A Nanobody Against a Bacterial Transcriptional Regulator, Mutation by Mutation

The target is a bacterial transcriptional regulator, a protein that helps control gene expression; the chain used here may be only one domain of it. The binder is a nanobody, a single antibody domain that usually meets its target through three loops, CDR1, CDR2 and CDR3. Both chains are numbered sequentially from their first residue.

Target sequence: MGFVSKEKFAVEVGKRIKKYREEAGMSQEELAHKCEMYRTYIGHLENGRYSPSAYILMKIAKSLKTPIQNLYP

Starting nanobody: QVQLVESGGGLVQPGGSLRLSCAASGSISSFNAVGWYRQAPGEQRESVASMDSDGSTDYADSVKGRFTISRDNAKNTVALQMNSLKPEDTAVYYCHAERYTSSDFYAYWGQGTQVTVSS

Modelled complex:
């Protein structure tokens, strides 16, 4: 029983970002605006291409109005 | 070390046009994305237009068909051609660039240039 790989972690975080964004009724563009990012970076995160830092993830969670715990597996 | 400087803002009547320019102190091709944000008084900043390193563009729905982003690597600038301007386009426009790695994200901002569309 080992710790989750960085790649699998990034994919799961991305899926959770997308899930809670869609539940909030936000487009990627709307979330990007609230986070002061470009929509393409949000897309990269949702597709698991990058692992956001804790700071970035906190900013996203606040923008989605969801506890940060929901974005971690 | 990274500096972004906007120019080209001003006062224009509805239906008019302006062209904004952003000069970068470093190589503009080194960013993963460059483009423009704007902020109206009392509002959050919002993304307007961006271009990634492969030249792909992305526009806010409110400006599609009216604004065009372009990049000149030789002049190390990015430009925003704004046509058919409306009063709701009134804002401070910021040049904005992003650089990211597998785990880090960096954002860079210019000082802003005022665009006022007034009838």
């Amino acid at each position: 029983m080992g710790f989750v790989s960085k790649e699998k972690f990034a994919v799961e975080v991305g899926k959770r970002i997308k899930k809670y964004r869609e539940e909030a009724g936000m487009s990627q563009e709307e979330l990007a605006h609230k986070c002061e990012m470009y929509r393409t970076y949000i897309g990269h995160l949702e597709n698991g291409r990058y692992s956001p830092s804790a700071y970035i993830l906190m900013k996203i969670a606040k923008s989605l109005k969801t506890p940060i715990q929901n974005l971690y597996p | 070390q990274v500096q972004l400087v906007e120019s080209g803002g001003g006062l224009v009547q509805p239906g008019g046009s302006l062209r904004l320019s952003c000069a970068a102190s470093g190589s503009i091709s080194s960013f993963n994305a460059v483009g423009w944000y704007r902020q109206a008084p009392g509002e959050q900043r919002e993304s307007v237009a961006s271009m990634d390193s492969d030249g792909s563009t992305d526009y806010a729905d409110s400006v599609k068909g009216r604004f065009t982003i372009s990049r000149d690597n030789a002049k190390n600038t990015v430009a925003l051609q704004m046509n058919s301007l409306k009063p709701e386009d009134t804002a401070v426009y910021y040049c904005h660039a992003e650089r990211y790695t597998s785990s880090d994200f960096y954002a860079y901002w210019g000082q802003g240039t005022q665009v006022t569309v007034s009838s």

The site combines helices and loops. The helices supply the target's Lys6, Glu7, Ala10, Glu29, His33, Arg39, Thr40, Tyr41, His44 and Ile56; the loops supply Glu36, Met37, Tyr38, Gly48, Arg49, Tyr50 and Ser51. A binder therefore meets aromatic rings, both signs of charge and several polar groups. Structures and binding effects alike are computed by a structure prediction model that scores the interface; none is measured. For the starting nanobody, the first parent, the model settles on no reliable placement.

Begin in CDR1 of the binder. What happens if small Ala33 becomes a large aromatic residue, A33Y?

Prediction: the mutant is less likely to bind, by the model, so the parent stays. Neither version has a dependable placement, so no contact explains the drop.

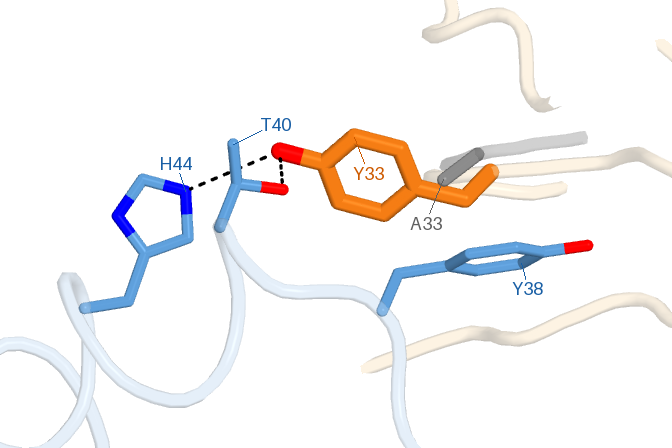
Close-up of A33Y, with the old side chain gray, the new one orange, and the target's Tyr38, Thr40 and His44 blue. Each close-up shows one of several predicted models, with close polar atoms joined by dashes; the discussion ignores those that don't recur across predictions.

Now CDR3. What does S103E + F105L do, adding a negative charge at one position and replacing an aromatic ring with a smaller aliphatic side chain at the other?

Prediction: affinity is expected to be reduced, and the parent is kept. The placement is again unreliable before and after, so the contacts give no reason and the two mutations cannot be separated.

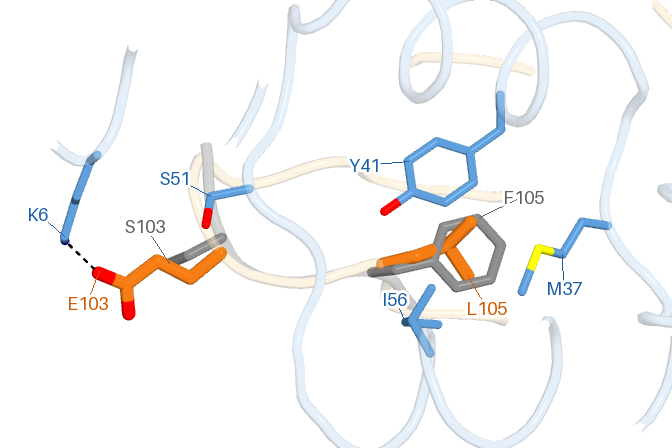
Close-up of S103E and F105L, with the target's Lys6, Met37, Tyr41, Ser51 and Ile56.

Stay in CDR3, one residue earlier. What if the binder's small, polar Ser102 becomes tryptophan, S102W?

Prediction: predicted binding is stronger, and S102W is carried forward in the new parent. Ser102 had no reliable contacts; Trp102 lies against the target's Lys6, Glu7, Ala10, Arg49, Tyr50 and Ser51, and its backbone hydrogen-bonds with that of Ser51. The likely benefit is the broad surface a large aromatic side chain can bury.

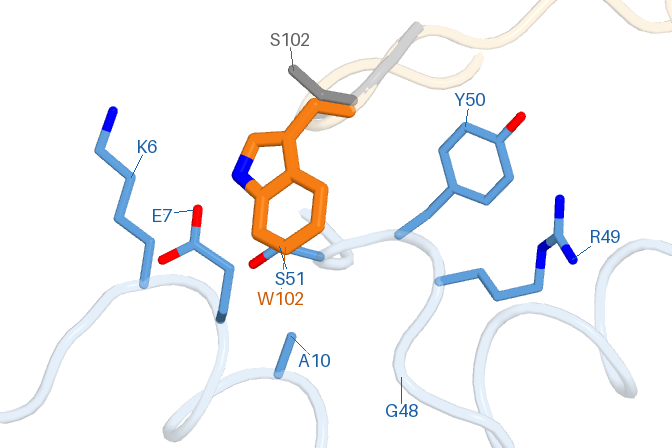
Close-up of S102W, with the target's Lys6, Glu7, Ala10, Gly48, Arg49, Tyr50 and Ser51.

The binder's Glu98, also in CDR3, carries a negative charge. What if E98Q removes the charge but keeps nearly the same size?

Prediction: predicted affinity falls, and the parent is unchanged. Glu98 touches the target's Met37 and Tyr38 and hydrogen-bonds to the backbone of Tyr38; the mutant loses any reliable placement. Glutamine can hydrogen-bond too, so the contacts alone do not explain the loss.

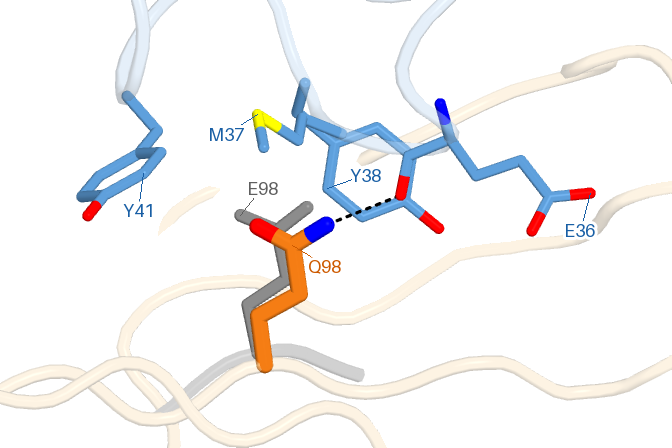
Close-up of E98Q, with the target's Glu36, Met37, Tyr38 and Tyr41.

Turn to CDR2. What if a negative charge appears at one position and disappears from another, as in S50D + D58P?

Prediction: the pair is expected to enhance affinity greatly, and both mutations enter the new parent. Before, Ser50 touches the target's Tyr38, while Asp58 pairs with Arg39 but sits near the like-charged Glu29. Afterwards Asp50 forms the salt bridge with Arg39 and touches Thr40, and Pro58 rests against Arg39. The whole pose shifts: Asn32 gains a hydrogen bond to Tyr50, while the backbone bonds from Gly35 and Trp36 to Tyr38 are lost. One plausible reason is that the pair keeps an attraction to Arg39 while easing repulsion from Glu29, though neither mutation is tested alone.

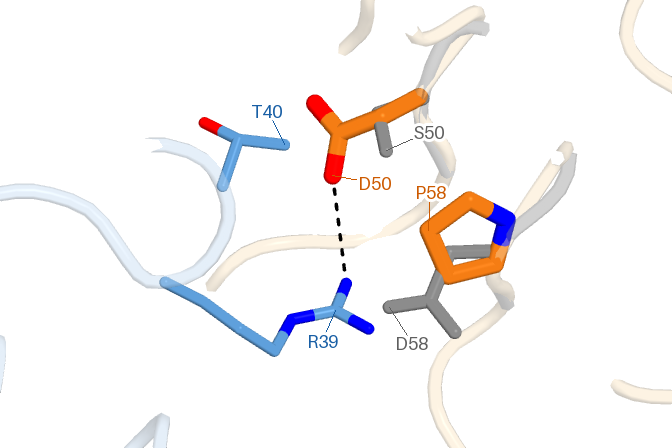
Close-up of S50D and D58P, with the old binder laid onto the new pose and the target's Arg39 and Thr40.

What follows from V34M + Y100W, a longer side chain in CDR1 and a larger aromatic one in CDR3?

Prediction: this mutant is far less likely to bind, by the model, and the parent remains. Val34 makes no steady contact, whereas Tyr100 lies against the target's Tyr41, His44 and Tyr50 and hydrogen-bonds to the backbone of Tyr41. Both residues lose a reliable placement. Losing tyrosine's hydroxyl may matter, but the pair leaves the cause open.

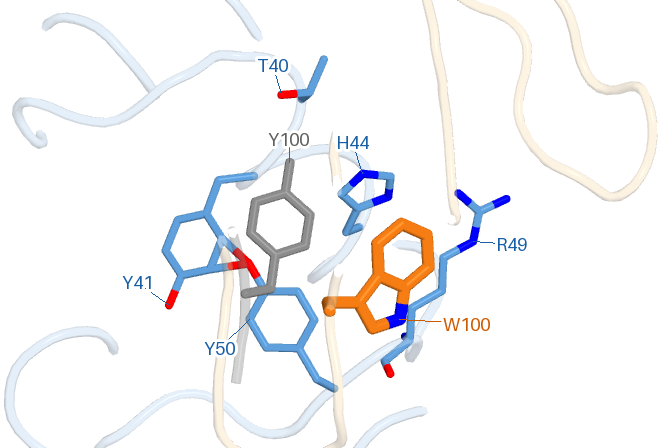
Close-up of Y100W, with the target's Thr40, Tyr41, His44, Arg49 and Tyr50.

Can CDR1 take a slightly larger, polar residue while CDR2 gains a positive charge, in A33T + Y59K?

Prediction: binding is predicted to weaken greatly, so neither mutation is kept. Position 33 still touches the target's Thr40, and position 59 has no steady contact before or after. The losses lie elsewhere: Asp52 no longer touches His44, and Tyr100 drops its hydrogen bond to the backbone of Tyr41. Extra bulk at 33 may disturb its neighbors, but the pair cannot confirm it.

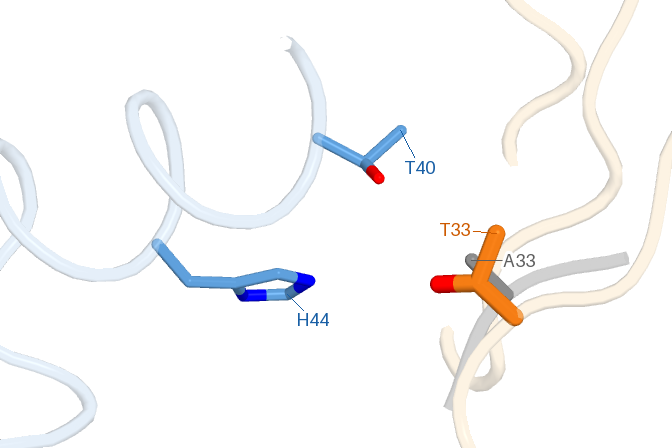
Close-up of A33T, with the target's Thr40 and His44.

What does Y100W do with no companion mutation?

Prediction: predicted binding is much weaker, and Tyr100 stays in the parent. Its contacts with the target's Tyr41, His44 and Tyr50 give way to an unreliable placement. In this pose, tryptophan's extra surface probably does not make up for the lost tyrosine hydroxyl.

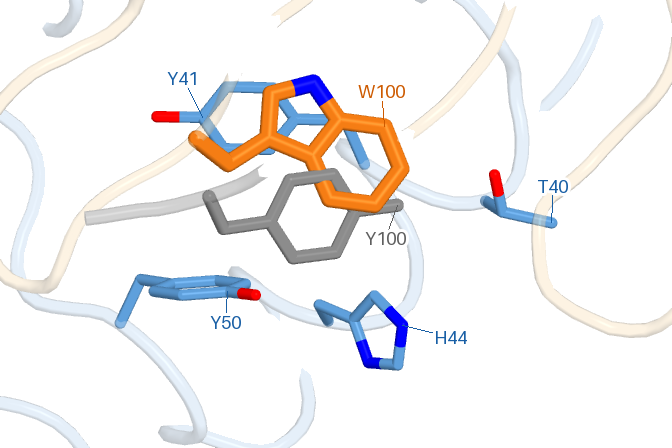
Close-up of Y100W on its own, with the target's Thr40, Tyr41, His44 and Tyr50.

What if P58D + W102G restores the acid in CDR2 and strips the large side chain from CDR3?

Prediction: a large loss of affinity is expected, and the parent stands. Pro58 had touched the target's Arg39, and Trp102 had covered Lys6, Ala10, Tyr50 and Ser51; the mutant keeps no dependable placement. Glycine has no side chain to cover that patch, a likely contributor, though the share of each mutation is unknown.

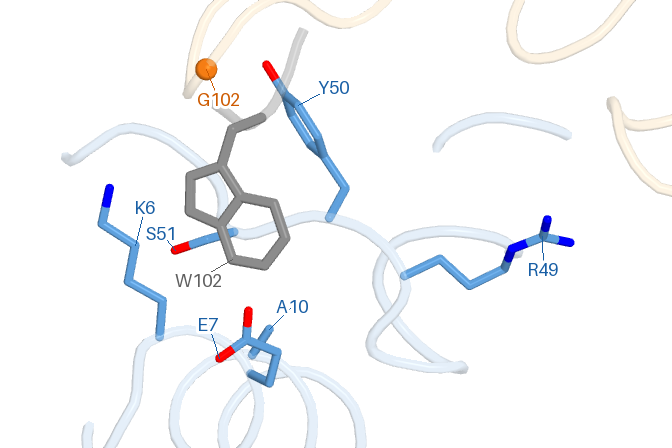
Close-up of W102G, with the target's Lys6, Glu7, Ala10, Arg49, Tyr50 and Ser51.

Suppose charge is changed twice within CDR2, through D54K + P58D. What then?

Prediction: the mutant is much less likely to bind, by the model, and the parent is retained. Asp54 had a salt bridge with the target's Arg49; Lys54 makes no steady contact. Asp58 pairs with Arg39 but again lies near Glu29, and the pose shifts, restoring the backbone bonds from Gly35 and Trp36 to Tyr38. Unfavorable charge placement is a reasonable inference, with no way to divide the blame.

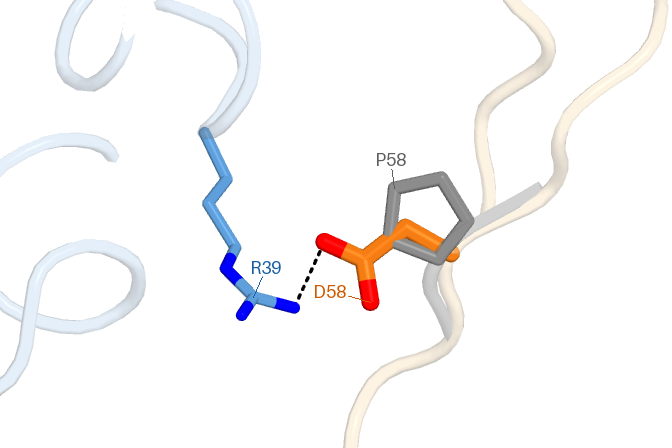
Close-up of P58D, with the old binder laid onto the new pose and the target's Arg39.

In CDR3, how does S103A + D104W fare, trimming one side chain and greatly enlarging the next?

Prediction: predicted affinity falls sharply, and the parent is unchanged. Ser103 touches the target's Ser53 and shares a backbone hydrogen bond with it, while Asp104 only grazes Tyr41 and Ile56. The mutant has no reliable placement. Alanine still has a backbone able to hydrogen-bond, so the contacts do not explain the size of the loss.

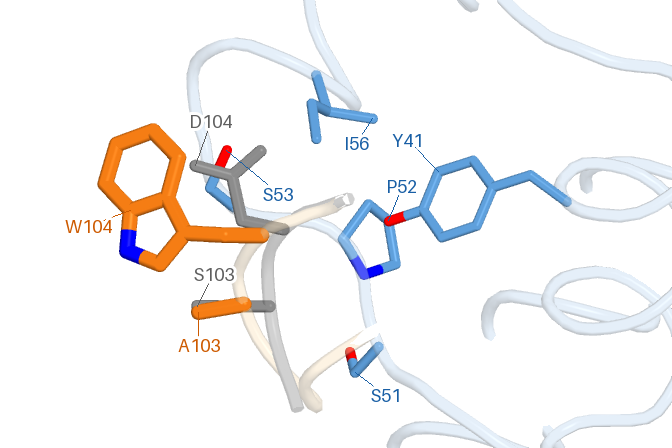
Close-up of S103A and D104W, with the mutant laid onto the parent's pose and the target's Tyr41, Ser51, Pro52, Ser53 and Ile56.

What if F31L in CDR1 is combined with W102G in CDR3?

Prediction: binding is expected to weaken greatly, and neither mutation is carried forward. Phe31 had no steady contact with the target, but Trp102 had covered Lys6, Ala10, Tyr50 and Ser51. Losing that aromatic surface is the likelier cause, although the pair does not prove it.

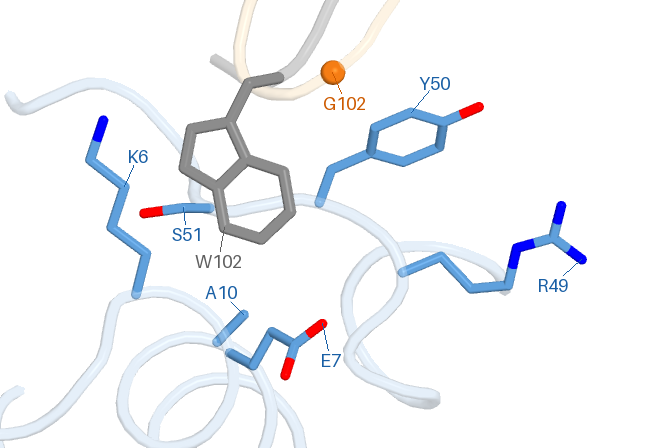
Close-up of W102G from the pair with F31L, with the target's Lys6, Glu7, Ala10, Arg49, Tyr50 and Ser51.

Now two CDR3 positions shrink together, in E98N + Y100H. Does the interface tolerate it?

Prediction: predicted binding is far weaker, so the parent stays. Glu98 had touched the target's Tyr38 and hydrogen-bonded to Thr40; Tyr100 had held Tyr41, His44 and Tyr50. No dependable placement survives. Both new side chains are smaller and may cover less of the target, but their effects cannot be separated.

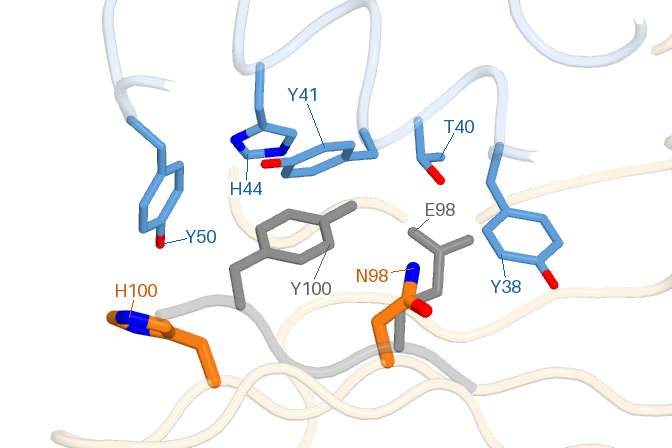
Close-up of E98N and Y100H, with the mutant laid onto the parent's pose and the target's Tyr38, Thr40, Tyr41, His44 and Tyr50.

What does the single mutation D52S do in CDR2, swapping an acid for a small neutral residue?

Prediction: the mutant is expected to lose much of its affinity, and Asp52 is kept. Asp52 touches the target's His44 and hydrogen-bonds to it; Ser52 touches Thr40 instead. Serine is shorter and uncharged, so it is probably a poorer partner for His44.

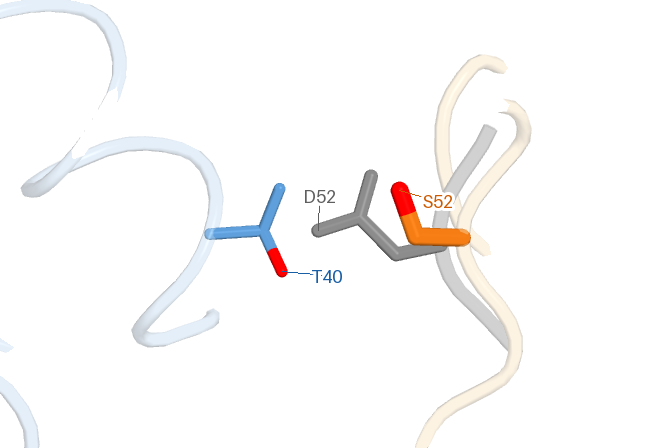
Close-up of D52S, with the old binder laid onto the new pose and the target's Thr40.

What if two CDR3 mutations already met separately are made together, E98Q + Y100W?

Prediction: the double mutant is more likely to bind, by the model, and both mutations join the new parent. Gln98 touches the target's Tyr38 and hydrogen-bonds to the backbone of Glu36, replacing the bond from Glu98 to Thr40. Trp100 lies against Tyr38, Tyr41 and Tyr50, without tyrosine's bond to the backbone of Tyr41. The pose shifts, and the backbone of Gly35 again bonds to Tyr38. The new pose may suit tryptophan's large aromatic surface better; the gain belongs to the pair.

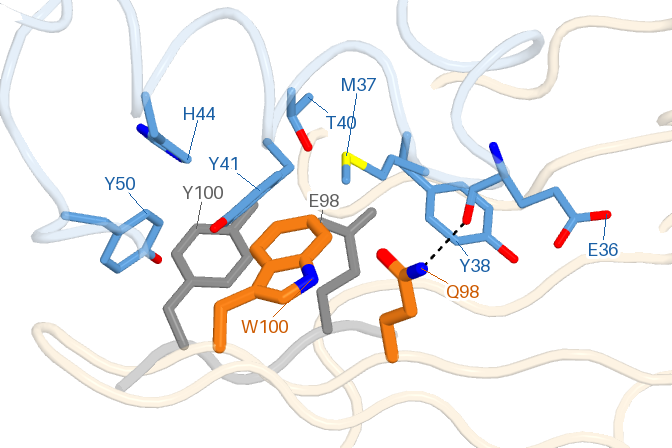
Close-up of E98Q and Y100W, with the target's Glu36, Met37, Tyr38, Thr40, Tyr41, His44 and Tyr50.

Pro58 now touches the target's Glu29. Would a positive charge there help, alongside a slightly larger neighbor, in S53T + P58K?

Prediction: affinity is predicted to fall, and the parent remains. Lys58 does form a salt bridge with Glu29, but Thr53 only touches Thr40, where Ser53 had a hydrogen bond. Contacts from Asp50 to His33, Asp52 to Tyr38 and Asp54 to Thr40 also vanish. The new charge pair apparently does not repay those losses.

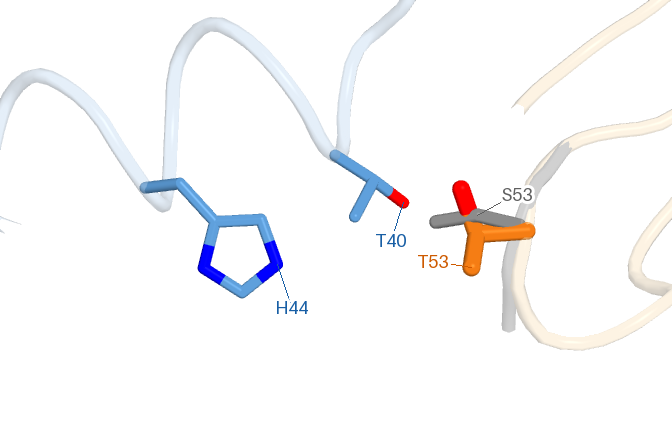
Close-up of S53T, with the target's Thr40 and His44.

And the opposite charge at 58, with a lysine nearby, in S56K + P58D?

Prediction: predicted binding is much weaker, and neither mutation is kept. Ser56 had only grazed the target's Arg39, and Pro58 had touched Glu29; both lose a reliable placement. Each new charge would probably face a like charge, lysine near Arg39 and aspartate near Glu29.

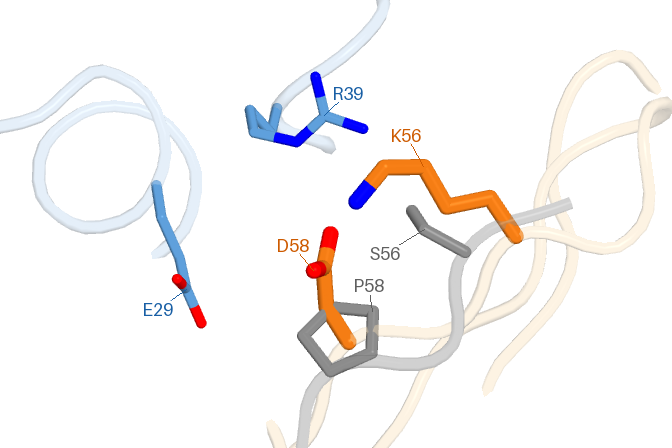
Close-up of S56K and P58D, with the target's Glu29 and Arg39.

Finally, what if Asp52 becomes greasy while Ala97 in CDR3 grows, in D52L + A97I?

Prediction: the mutant is far less likely to bind, by the model, and the parent stands. Leu52 still touches the target's Tyr38, Arg39 and Thr40, but the hydrogen bonds from Asp52 to Thr40 and to the backbones of Arg39 and Thr40 are gone. Ala97 had barely met Tyr38, and Ile97 makes no steady contact. Leucine's side chain cannot hydrogen-bond, a likely part of the loss.

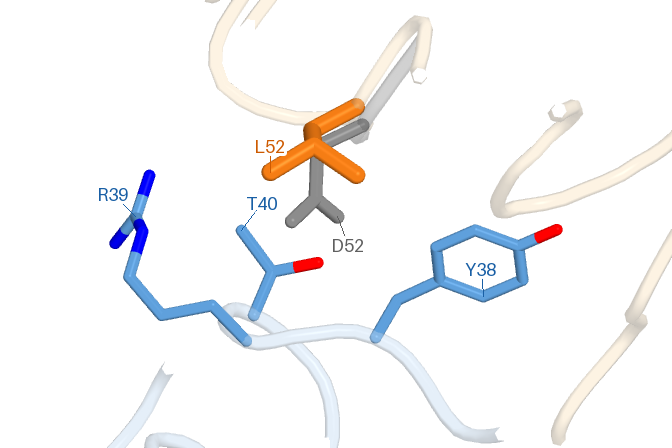
Close-up of D52L, with the target's Tyr38, Arg39 and Thr40.

The best design overall is therefore the parent carrying S102W, S50D, D58P, E98Q and Y100W, with much stronger predicted binding than the starting nanobody.

Final nanobody: QVQLVESGGGLVQPGGSLRLSCAASGSISSFNAVGWYRQAPGEQRESVADMDSDGSTPYADSVKGRFTISRDNAKNTVALQMNSLKPEDTAVYYCHAQRWTWSDFYAYWGQGTQVTVSS

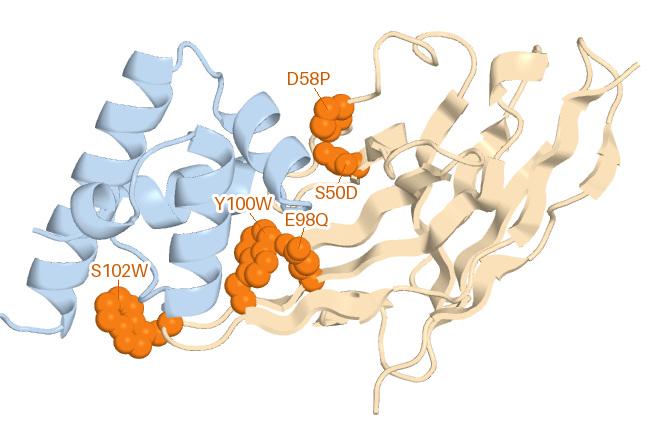
The whole final complex, with the target pale blue, the binder pale orange, and the side chains that differ from the start shown as orange spheres.

What does this target want from a binder? The predictions favor a large aromatic residue at 102, covering the patch from Lys6 to Ala10 and from Arg49 to Ser51. Tryptophan helps there on its own; glycine appears only in losing pairs.

In CDR2, they favor acids placed with care. Asp52 should stay: serine alone costs much predicted affinity, and leucine fails in a pair. Asp50 arrives with Pro58, so their gain is shared; in the final pose Asp50 meets His33 and Tyr38. Asp54 forms a salt bridge with Arg39, and Ser53 hydrogen-bonds to Thr40, though their replacements are tested only in pairs. At 58, proline is the safest choice seen. Aspartate risks repulsion from Glu29, and lysine gains a salt bridge yet still loses, both judged only in pairs.

Positions 98 and 100 are best treated together. Gln98 and Trp100 help as a pair, although each had failed alone in an earlier parent. A small residue at 33 also seems prudent, since neither tyrosine nor, in a pair, threonine helps. Above all, the predictions advise against trading a hydrogen-bonding acid for mere contact, placing like charges together, or assuming that a mutation keeps its effect when the pose changes.